The target is Thiamine-binding protein domain-containing protein.

Target sequence: MTVIALLSVAPVIEDSMSEEVAKAVDALEAYDVEYETNPMGTVIEAEDADELFAAAQAAHEAVDGDRVSTVLKIDDKRGRDVSAEQKVDAVEDHLGRPATNTTRN

Starting minibinder sequence: SIYEDFGEEYVDDLFLRGLEEIAAFAREEAEANGDEDDVLAVVYMERDKKGKVLFALFVYTSKGRYYAQGSSNQIDDVLEVYKAAAAALQ

A model of the two together, with the target as the first chain:
Amino acid sequence: MTVIALLSVAPVIEDSMSEEVAKAVDALEAYDVEYETNPMGTVIEAEDADELFAAAQAAHEAVDGDRVSTVLKIDDKRGRDVSAEQKVDAVEDHLGRPATNTTRN
Amino acid sequence: SIYEDFGEEYVDDLFLRGLEEIAAFAREEAEANGDEDDVLAVVYMERDKKGKVLFALFVYTSKGRYYAQGSSNQIDDVLEVYKAAAAALQ
Repeated sequence: MTVIALLSVAPVIEDSMSEEVAKAVDALEAYDVEYETNPMGTVIEAEDADELFAAAQAAHEAVDGDRVSTVLKIDDKRGRDVSAEQKVDAVEDHLGRPATNTTRN
Repeated sequence: SIYEDFGEEYVDDLFLRGLEEIAAFAREEAEANGDEDDVLAVVYMERDKKGKVLFALFVYTSKGRYYAQGSSNQIDDVLEVYKAAAAALQ
């Protein structure tokens, strides 16, 4: 089973957020998850919720700052083995074309 | 019931309103999908300068909706609520 999530960690600071976000993403390496960071957050694939929650907590705690806010949106398809790539493929199947309008790959 | 458990629910009224909007969005998506196996969840975590951690969890399934919040340093209590909600689908 694959649990798919979007992690967004946001230190409440006026400066240098990217350095602290990098600490959060780096913390994921200690866990048996796959991840890919994008401009809005980090997509995570985990085998189960136990590993996902542990990784997310570690990422949240890795950030220094007076106040840190983290949102984790979870999509757990209990009866199906669905990867993050397959979720995009399903959208593209309905569109009948790639789900992008850029020329980059 | 997961709705009963936490004594401190109004740490920041602005956060509460944001959480309610996120939960409403997730609820609408779960209802629109119609898939009985799906678990859609949102976890919100906040840590303040004293190191106090605040958690809120919203879970939406075909069996209902579940909420938990807490002010602890551990996510394990929140994870147990998530697992109970998911197990109800079995």

All structures and outcomes described here are computed, and none is measured experimentally.

The first candidate carries F15Y, in binder helix 2, and is predicted to roughly match the starting design, which remains the reference. F15 only grazes target R67, and the tyrosine finds no lasting contact, so the added hydroxyl appears to have little to act on.

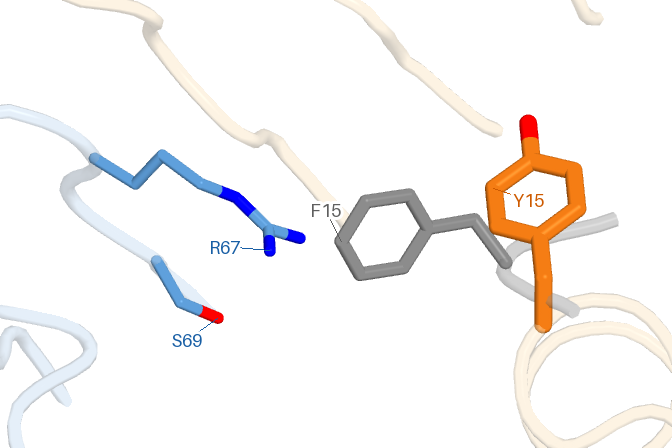
F15Y near target R67 and S69, with the old side chain in gray, the new one in orange and target residues in blue. The close-ups each come from a single predicted structure, whose polar contacts are dashed; the discussion ignores those that don't recur across predictions.

Combining E46K and D48Q in strand 1 with Y82E in helix 3 greatly weakens predicted binding. In the reference, binder E46 forms a salt bridge with target R67, D48 brushes target D66, and Y82 lies against target A49, F53, I74 and D76. The candidate cannot be placed reliably on the target. A lysine facing arginine and a carboxylate in a largely nonpolar site are both plausible causes, but their effects cannot be separated.

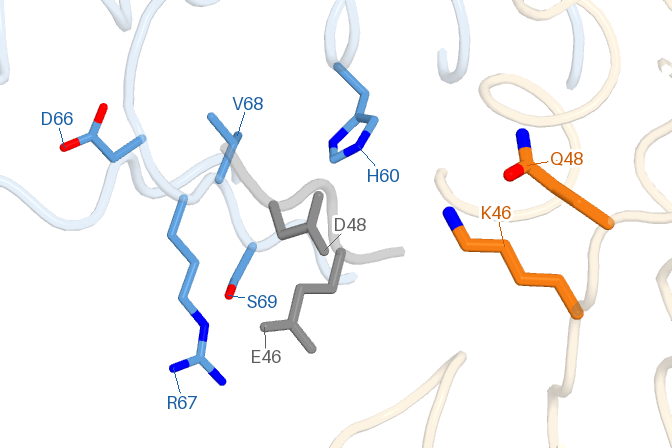
E46K and D48Q, laid onto the reference pose near target D66, R67 and S69.

Predicted affinity for the single edit Y82L goes down sharply. The tyrosine both covers the nonpolar patch around target F53 and hydrogen-bonds to target D76, whereas with leucine no dependable binding mode emerges. Hydrophobicity alone thus seems insufficient here: the site probably needs the reach of the ring, its hydroxyl, or both.

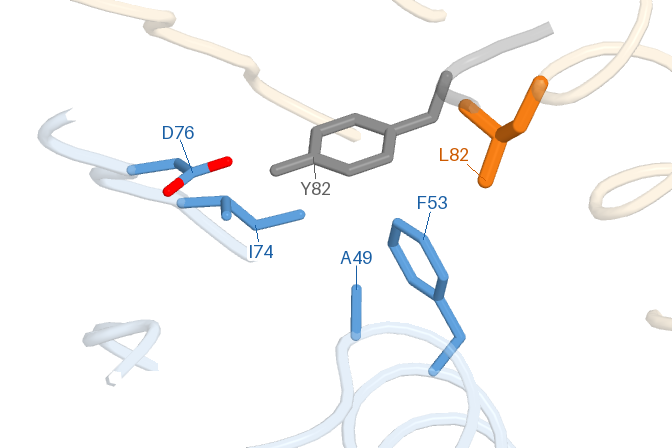
Y82L among target A49, F53, I74 and D76.

In the modelled complex, D48S in strand 1 is an affinity-enhancing change, and this candidate becomes the reference. The aspartate lightly touches target D66, and the serine lightly touches target D66 and R67, while binder Y82 loses its packing on target I74. With no firm contact gained, the benefit may come from removing a negative charge beside an acidic target residue.

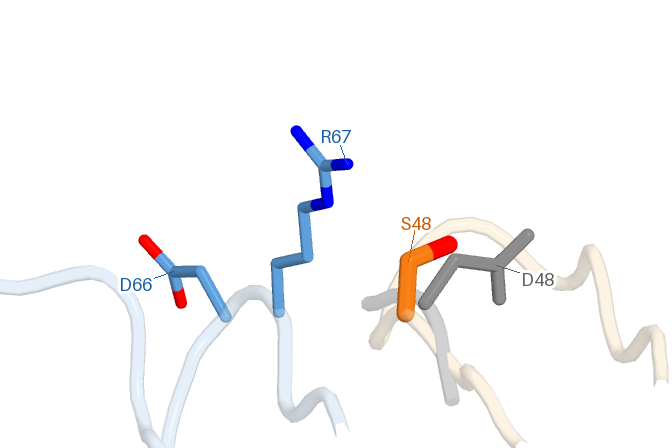
D48S beside target D66 and R67.

The candidate with V39W, in strand 1, is predicted to fall far short of the reference. Position 39 keeps its backbone hydrogen bond to target D76 and its packing on target R78, and the indole adds packing on D76. However, binder L40 shifts from target D75 to K73, and binder Y44 stops packing on target S69. The bulky ring may gain its local contact at the expense of the fit along the strand.

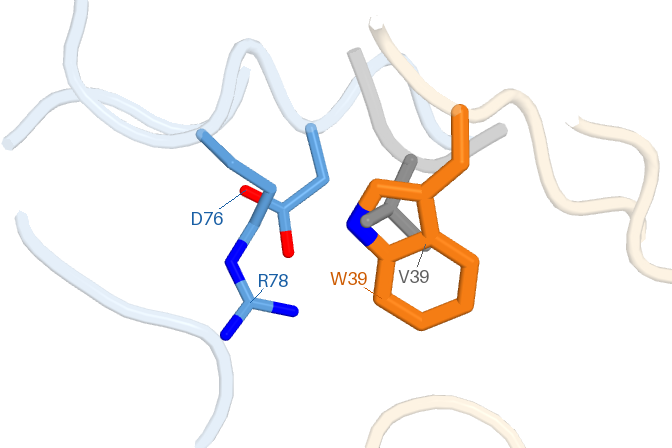
V39W with target D76 and R78.

The computed effect of E29Q in helix 2, with D38S and V43A in strand 1, is to weaken binding severely. In the reference, binder E29 has no stable contact, D38 forms salt bridges with target K77 and R80, and V43 packs against target F53 while pairing with the backbone of target L72. The candidate has no trustworthy bound arrangement. Reduced nonpolar cover of F53 is a reasonable explanation, although V43A is not tested alone.

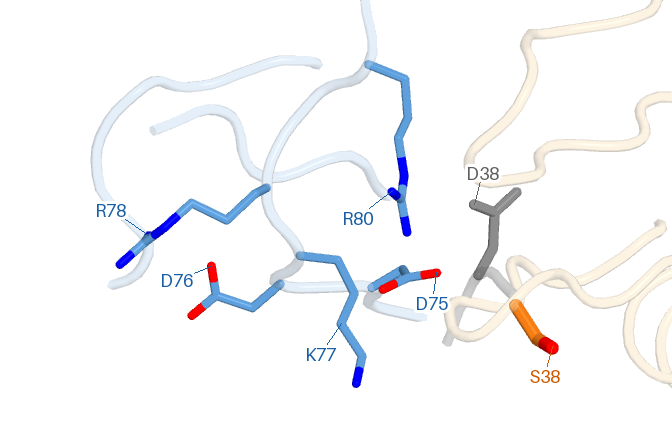
D38S near target D75, K77 and R80.

With the loop edit G34L and the strand 1 edits D38S and S48D, predicted affinity goes up, and all three pass into the reference. Binder position 34 has no persistent target contact before or after, and position 48 returns to an aspartate that skims target D66. S38 trades the salt bridges with target K77 and R80 for a hydrogen bond to K77, and removes a like charge near target D75.

Elsewhere, binder D12 and L14 engage target R67 and binder I22 meets target V71, while binder L40 and Y44 lose packing. Relief of repulsion may contribute, but no single edit can take the credit. The result does show that a favorable design can include S38 and do without S48.

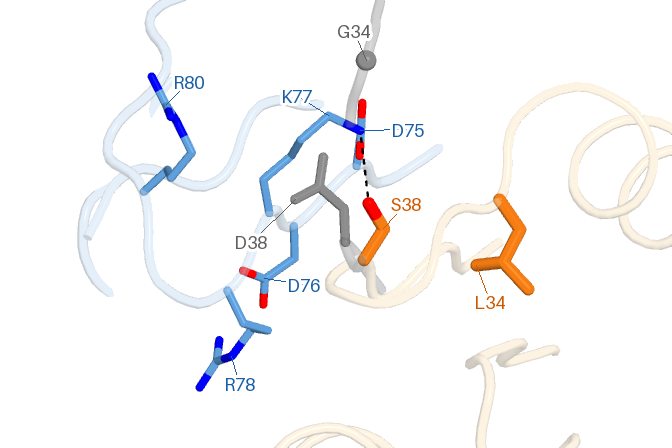
D38S and G34L, with target D75, K77, R78 and R80.

For the bound minibinder, I22A in helix 2 is predicted to be about affinity-neutral and is not retained. Alanine gives up the isoleucine's contact with target V71, but binder F25 now packs there, which may compensate. Binder R47 also gains a backbone hydrogen bond with target H60.

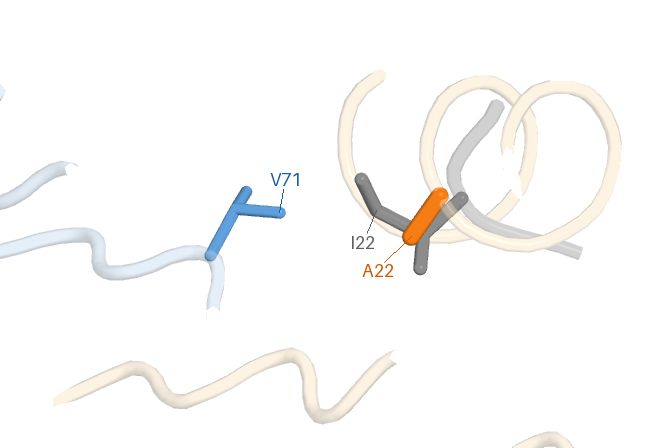
I22A opposite target V71.

The set of E29N in helix 2 and D37P and K49L in loops outperforms the reference in the prediction, and replaces it. Binder N29 gives up a salt bridge with target K73 and only brushes target D75 and K77. P37 keeps the backbone hydrogen bond to target R78, while L49 still rests on target D66 but loses the backbone bond to it.

Binder F25 gains packing on target I74 and binder E36 a salt bridge with target R80, as the contacts recently gained by binder D12, L14 and I22 disappear. Proline restricts backbone rotation, so it may hold the loop before strand 1 in a shape suited to the target.

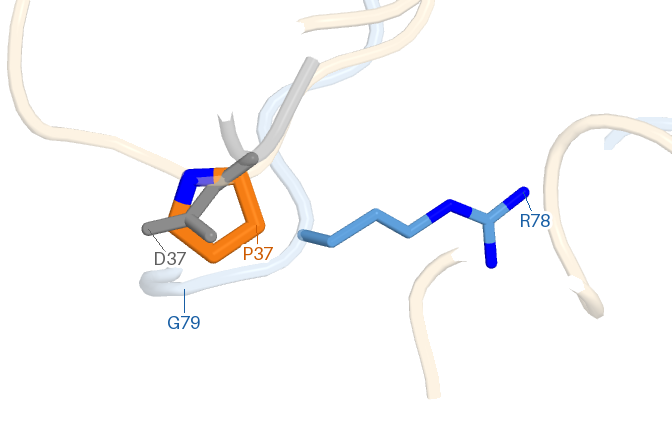
D37P beside target R78 and G79.

Reverting that position alone, with P37D, weakens predicted binding. The backbone bond to target R78 survives, but binder E36 parts from target R80 and binder F25 from target I74. New contacts, including a salt bridge from binder D35 to target K77, apparently do not make up the difference. This comparison isolates a benefit of the proline, probably exerted through the placement of other residues.

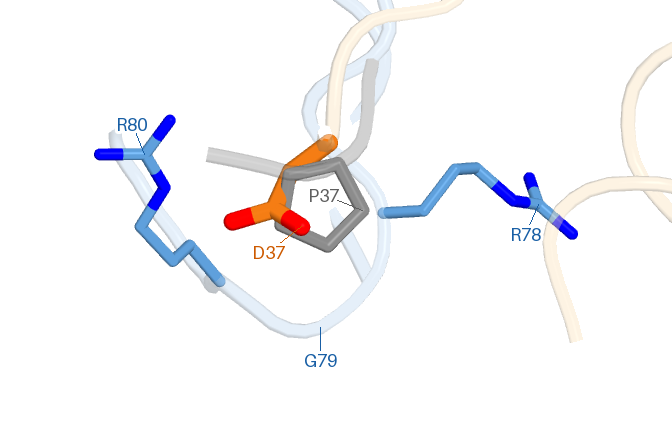
P37D with target R78, G79 and R80.

Expected affinity goes down for the candidate combining Y10E in helix 2, L40I in strand 1 and L89E in helix 3. Binder Y10 packs on and hydrogen-bonds to target R67, and glutamate sustains neither interaction despite its complementary charge. I40 preserves packing on target D75, and E89 makes fuller contact with target R78. Loss of the tyrosine is the most visible cost, though the other edits may share responsibility.

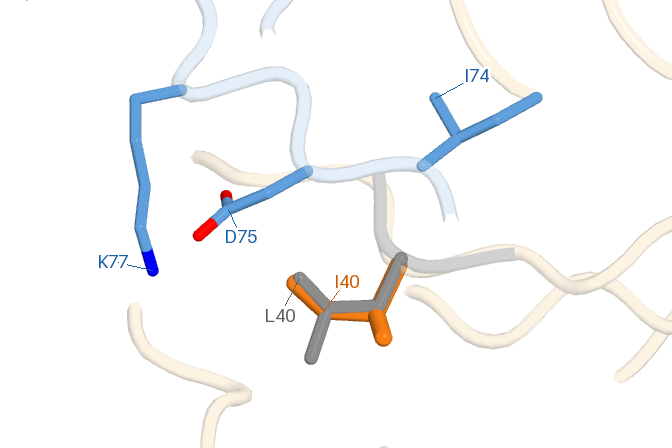
L40I near target I74, D75 and K77.

In the computed complex, M45S in strand 1 is a strongly affinity-reducing change. Methionine reaches across to A56, Q57 and H60 on a target helix. Serine keeps the backbone bond to target T70 and hydrogen-bonds to H60, but loses that packing. A small polar group seems a poor substitute for a long, flexible side chain that fills the space between strand and helix.

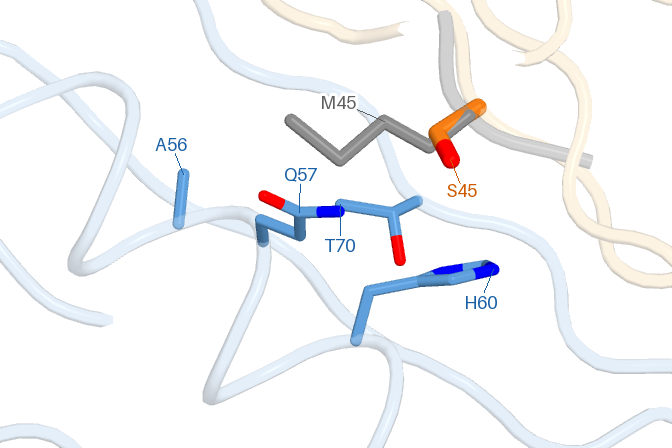
M45S with target A56, Q57, H60 and T70.

The helix 2 set Y10F, D13E and E21D is predicted to underperform the reference by a wide margin. None of the new residues holds a target contact, whereas binder Y10 engages target R67 and binder E21 grazes target K73. Binder F25, E36 and Y44 also lose packing. The missing tyrosine hydroxyl could matter, consistent with the Y10E candidate, but neither comparison isolates it.

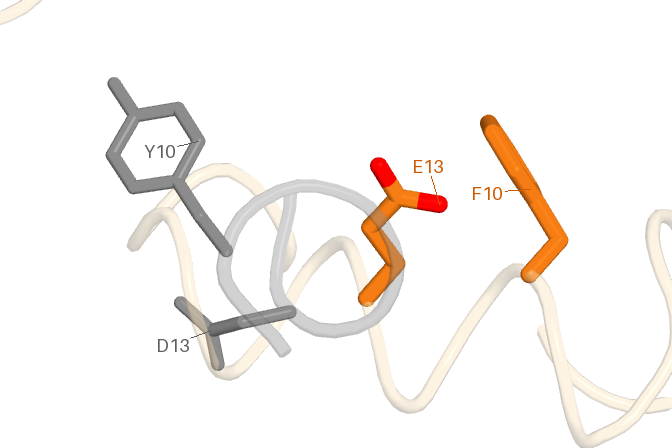
Y10F and D13E, with the reference binder laid onto the new pose and no target residue near enough to draw.

What R47D in strand 1 does to predicted binding is weaken it greatly. The arginine hydrogen-bonds to the backbone of target V63 and G65, and both packs and pairs with target V68. Aspartate replaces all this with a hydrogen bond to target H60. It is shorter, cannot donate to backbone carbonyls, and brings negative charge toward a loop bearing target D64 and D66, all of which probably contribute.

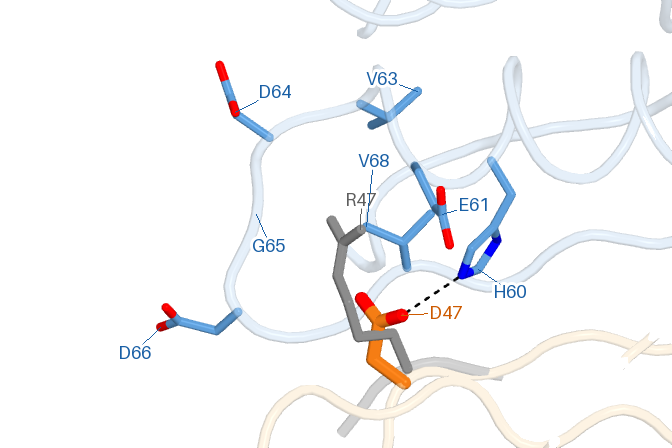
R47D beside target H60, V68 and the loop from V63 to D66.

Modelled affinity drops steeply with E21I in helix 2, E36R in a loop and F55A in strand 2. At binder position 36, a salt bridge with target R80 gives way to two positive charges in close proximity. A55 loses the phenylalanine's packing on target Q57, and I21 loses a marginal contact with target K73. Repulsion and thinner cover of the target helix are both credible causes.

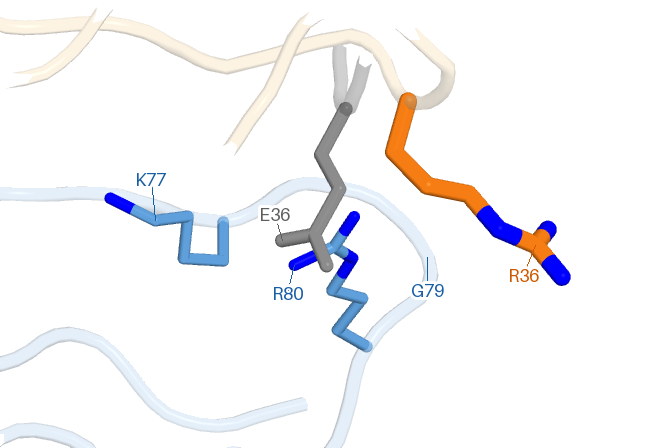
E36R near target K77, G79 and R80.

Together, the loop edits N33D and L49K and the strand 1 edit D48N are roughly neutral for predicted affinity, so the reference stands. Binder D33 turns packing on target K77 into a salt bridge, N48 remains at the fringe of target D66, and K49 lies against target R67 as well as D66. These peripheral positions appear tolerant, perhaps because water competes for their polar interactions.

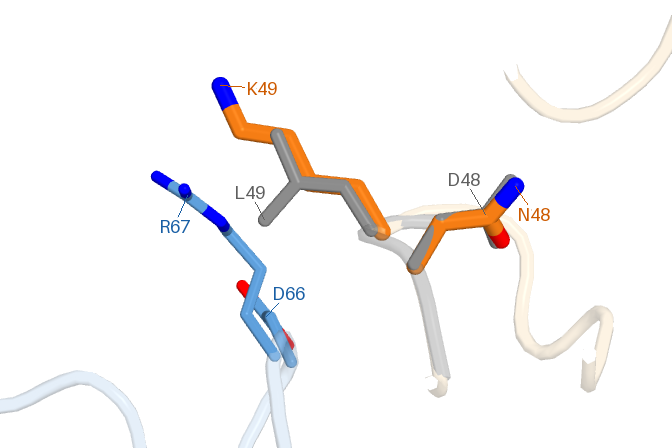
L49K and D48N with target D66 and R67.

The candidate bearing N33Y in a loop, V39H in strand 1 and Y82G in helix 3 ranks far below the reference in predicted binding. No convincing complex forms in the model, so the fate of the contacts from binder N33 to target K77 and from V39 to target D76 is unknown. Glycine removes the entire side chain at position 82, which, given Y82L, could be enough to explain the result.

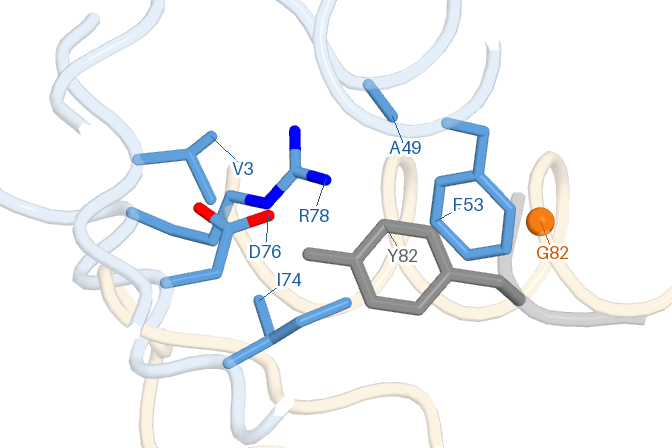
Y82G, laid onto the reference pose near target A49, F53, I74 and D76.

The predicted effect of V39R and R47D in strand 1, with the loop edit L49V, is much weaker binding. In the reference these positions meet target D76, the stretch from V63 to V68, and D66, respectively, but the candidate's placement is too uncertain to assign contacts. R47D is already damaging alone, and an arginine at binder position 39 may add repulsion near target R78.

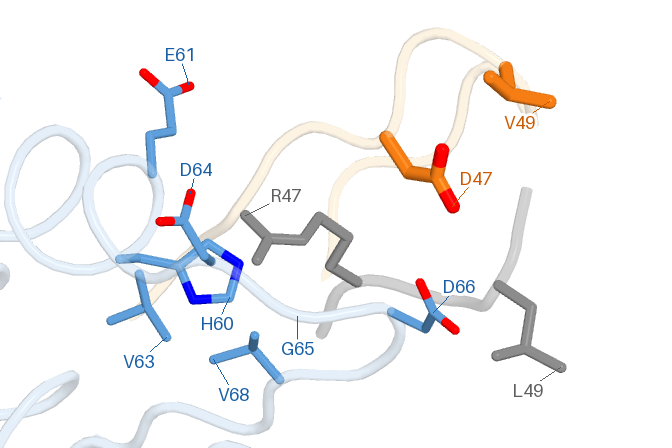
R47D and L49V, laid onto the reference pose near target H60, V63, G65, D66 and V68.

The best design overall is therefore the reference established by E29N, D37P and K49L, which also carries G34L and D38S. It ranks far above the starting design in predicted binding, and its interface is modelled with confidence.

Final sequence: SIYEDFGEEYVDDLFLRGLEEIAAFARENAEANLDEPSVLAVVYMERDLKGKVLFALFVYTSKGRYYAQGSSNQIDDVLEVYKAAAAALQ

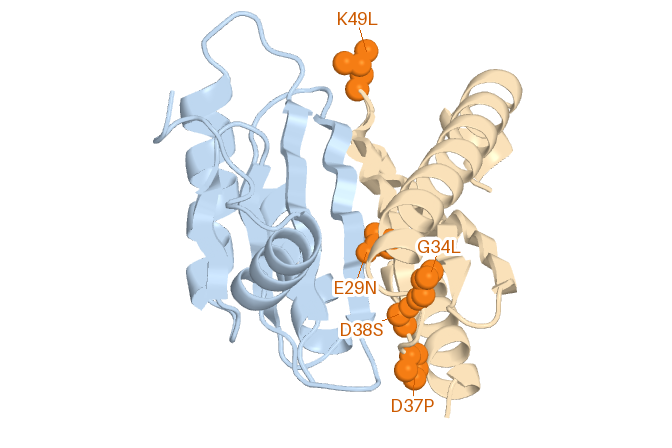
The final complex, with the target in pale blue, the binder in pale orange and side chains that differ from the start as orange spheres.

The predictions favor a binder whose strand pairs with the target's, through backbone hydrogen bonds from binder positions 37, 39, 41, 43, 45 and 47 to target R78, D76, I74, L72, T70 and V68, respectively. Single edits support a long nonpolar side chain at 45, an arginine at 47 to reach the target's loop backbone, a compact residue at 39 and a proline at 37. They also support a tyrosine at 82, which joins binder V43, I75 and L79 around target F53 while bonding to target D76. Combined edits suggest, less firmly, keeping tyrosine at 10, an acid at 36 and phenylalanine at 55.

The predictions disfavor shrinking binder positions 45 or 82, crowding position 39, and placing an acid at 47 or, probably, a base at 36. Positions 15, 22, 48 and 49 allow more freedom. Added salt bridges do not reliably improve predicted binding, which appears to depend more on preserving the strand pairing and the packing beside it.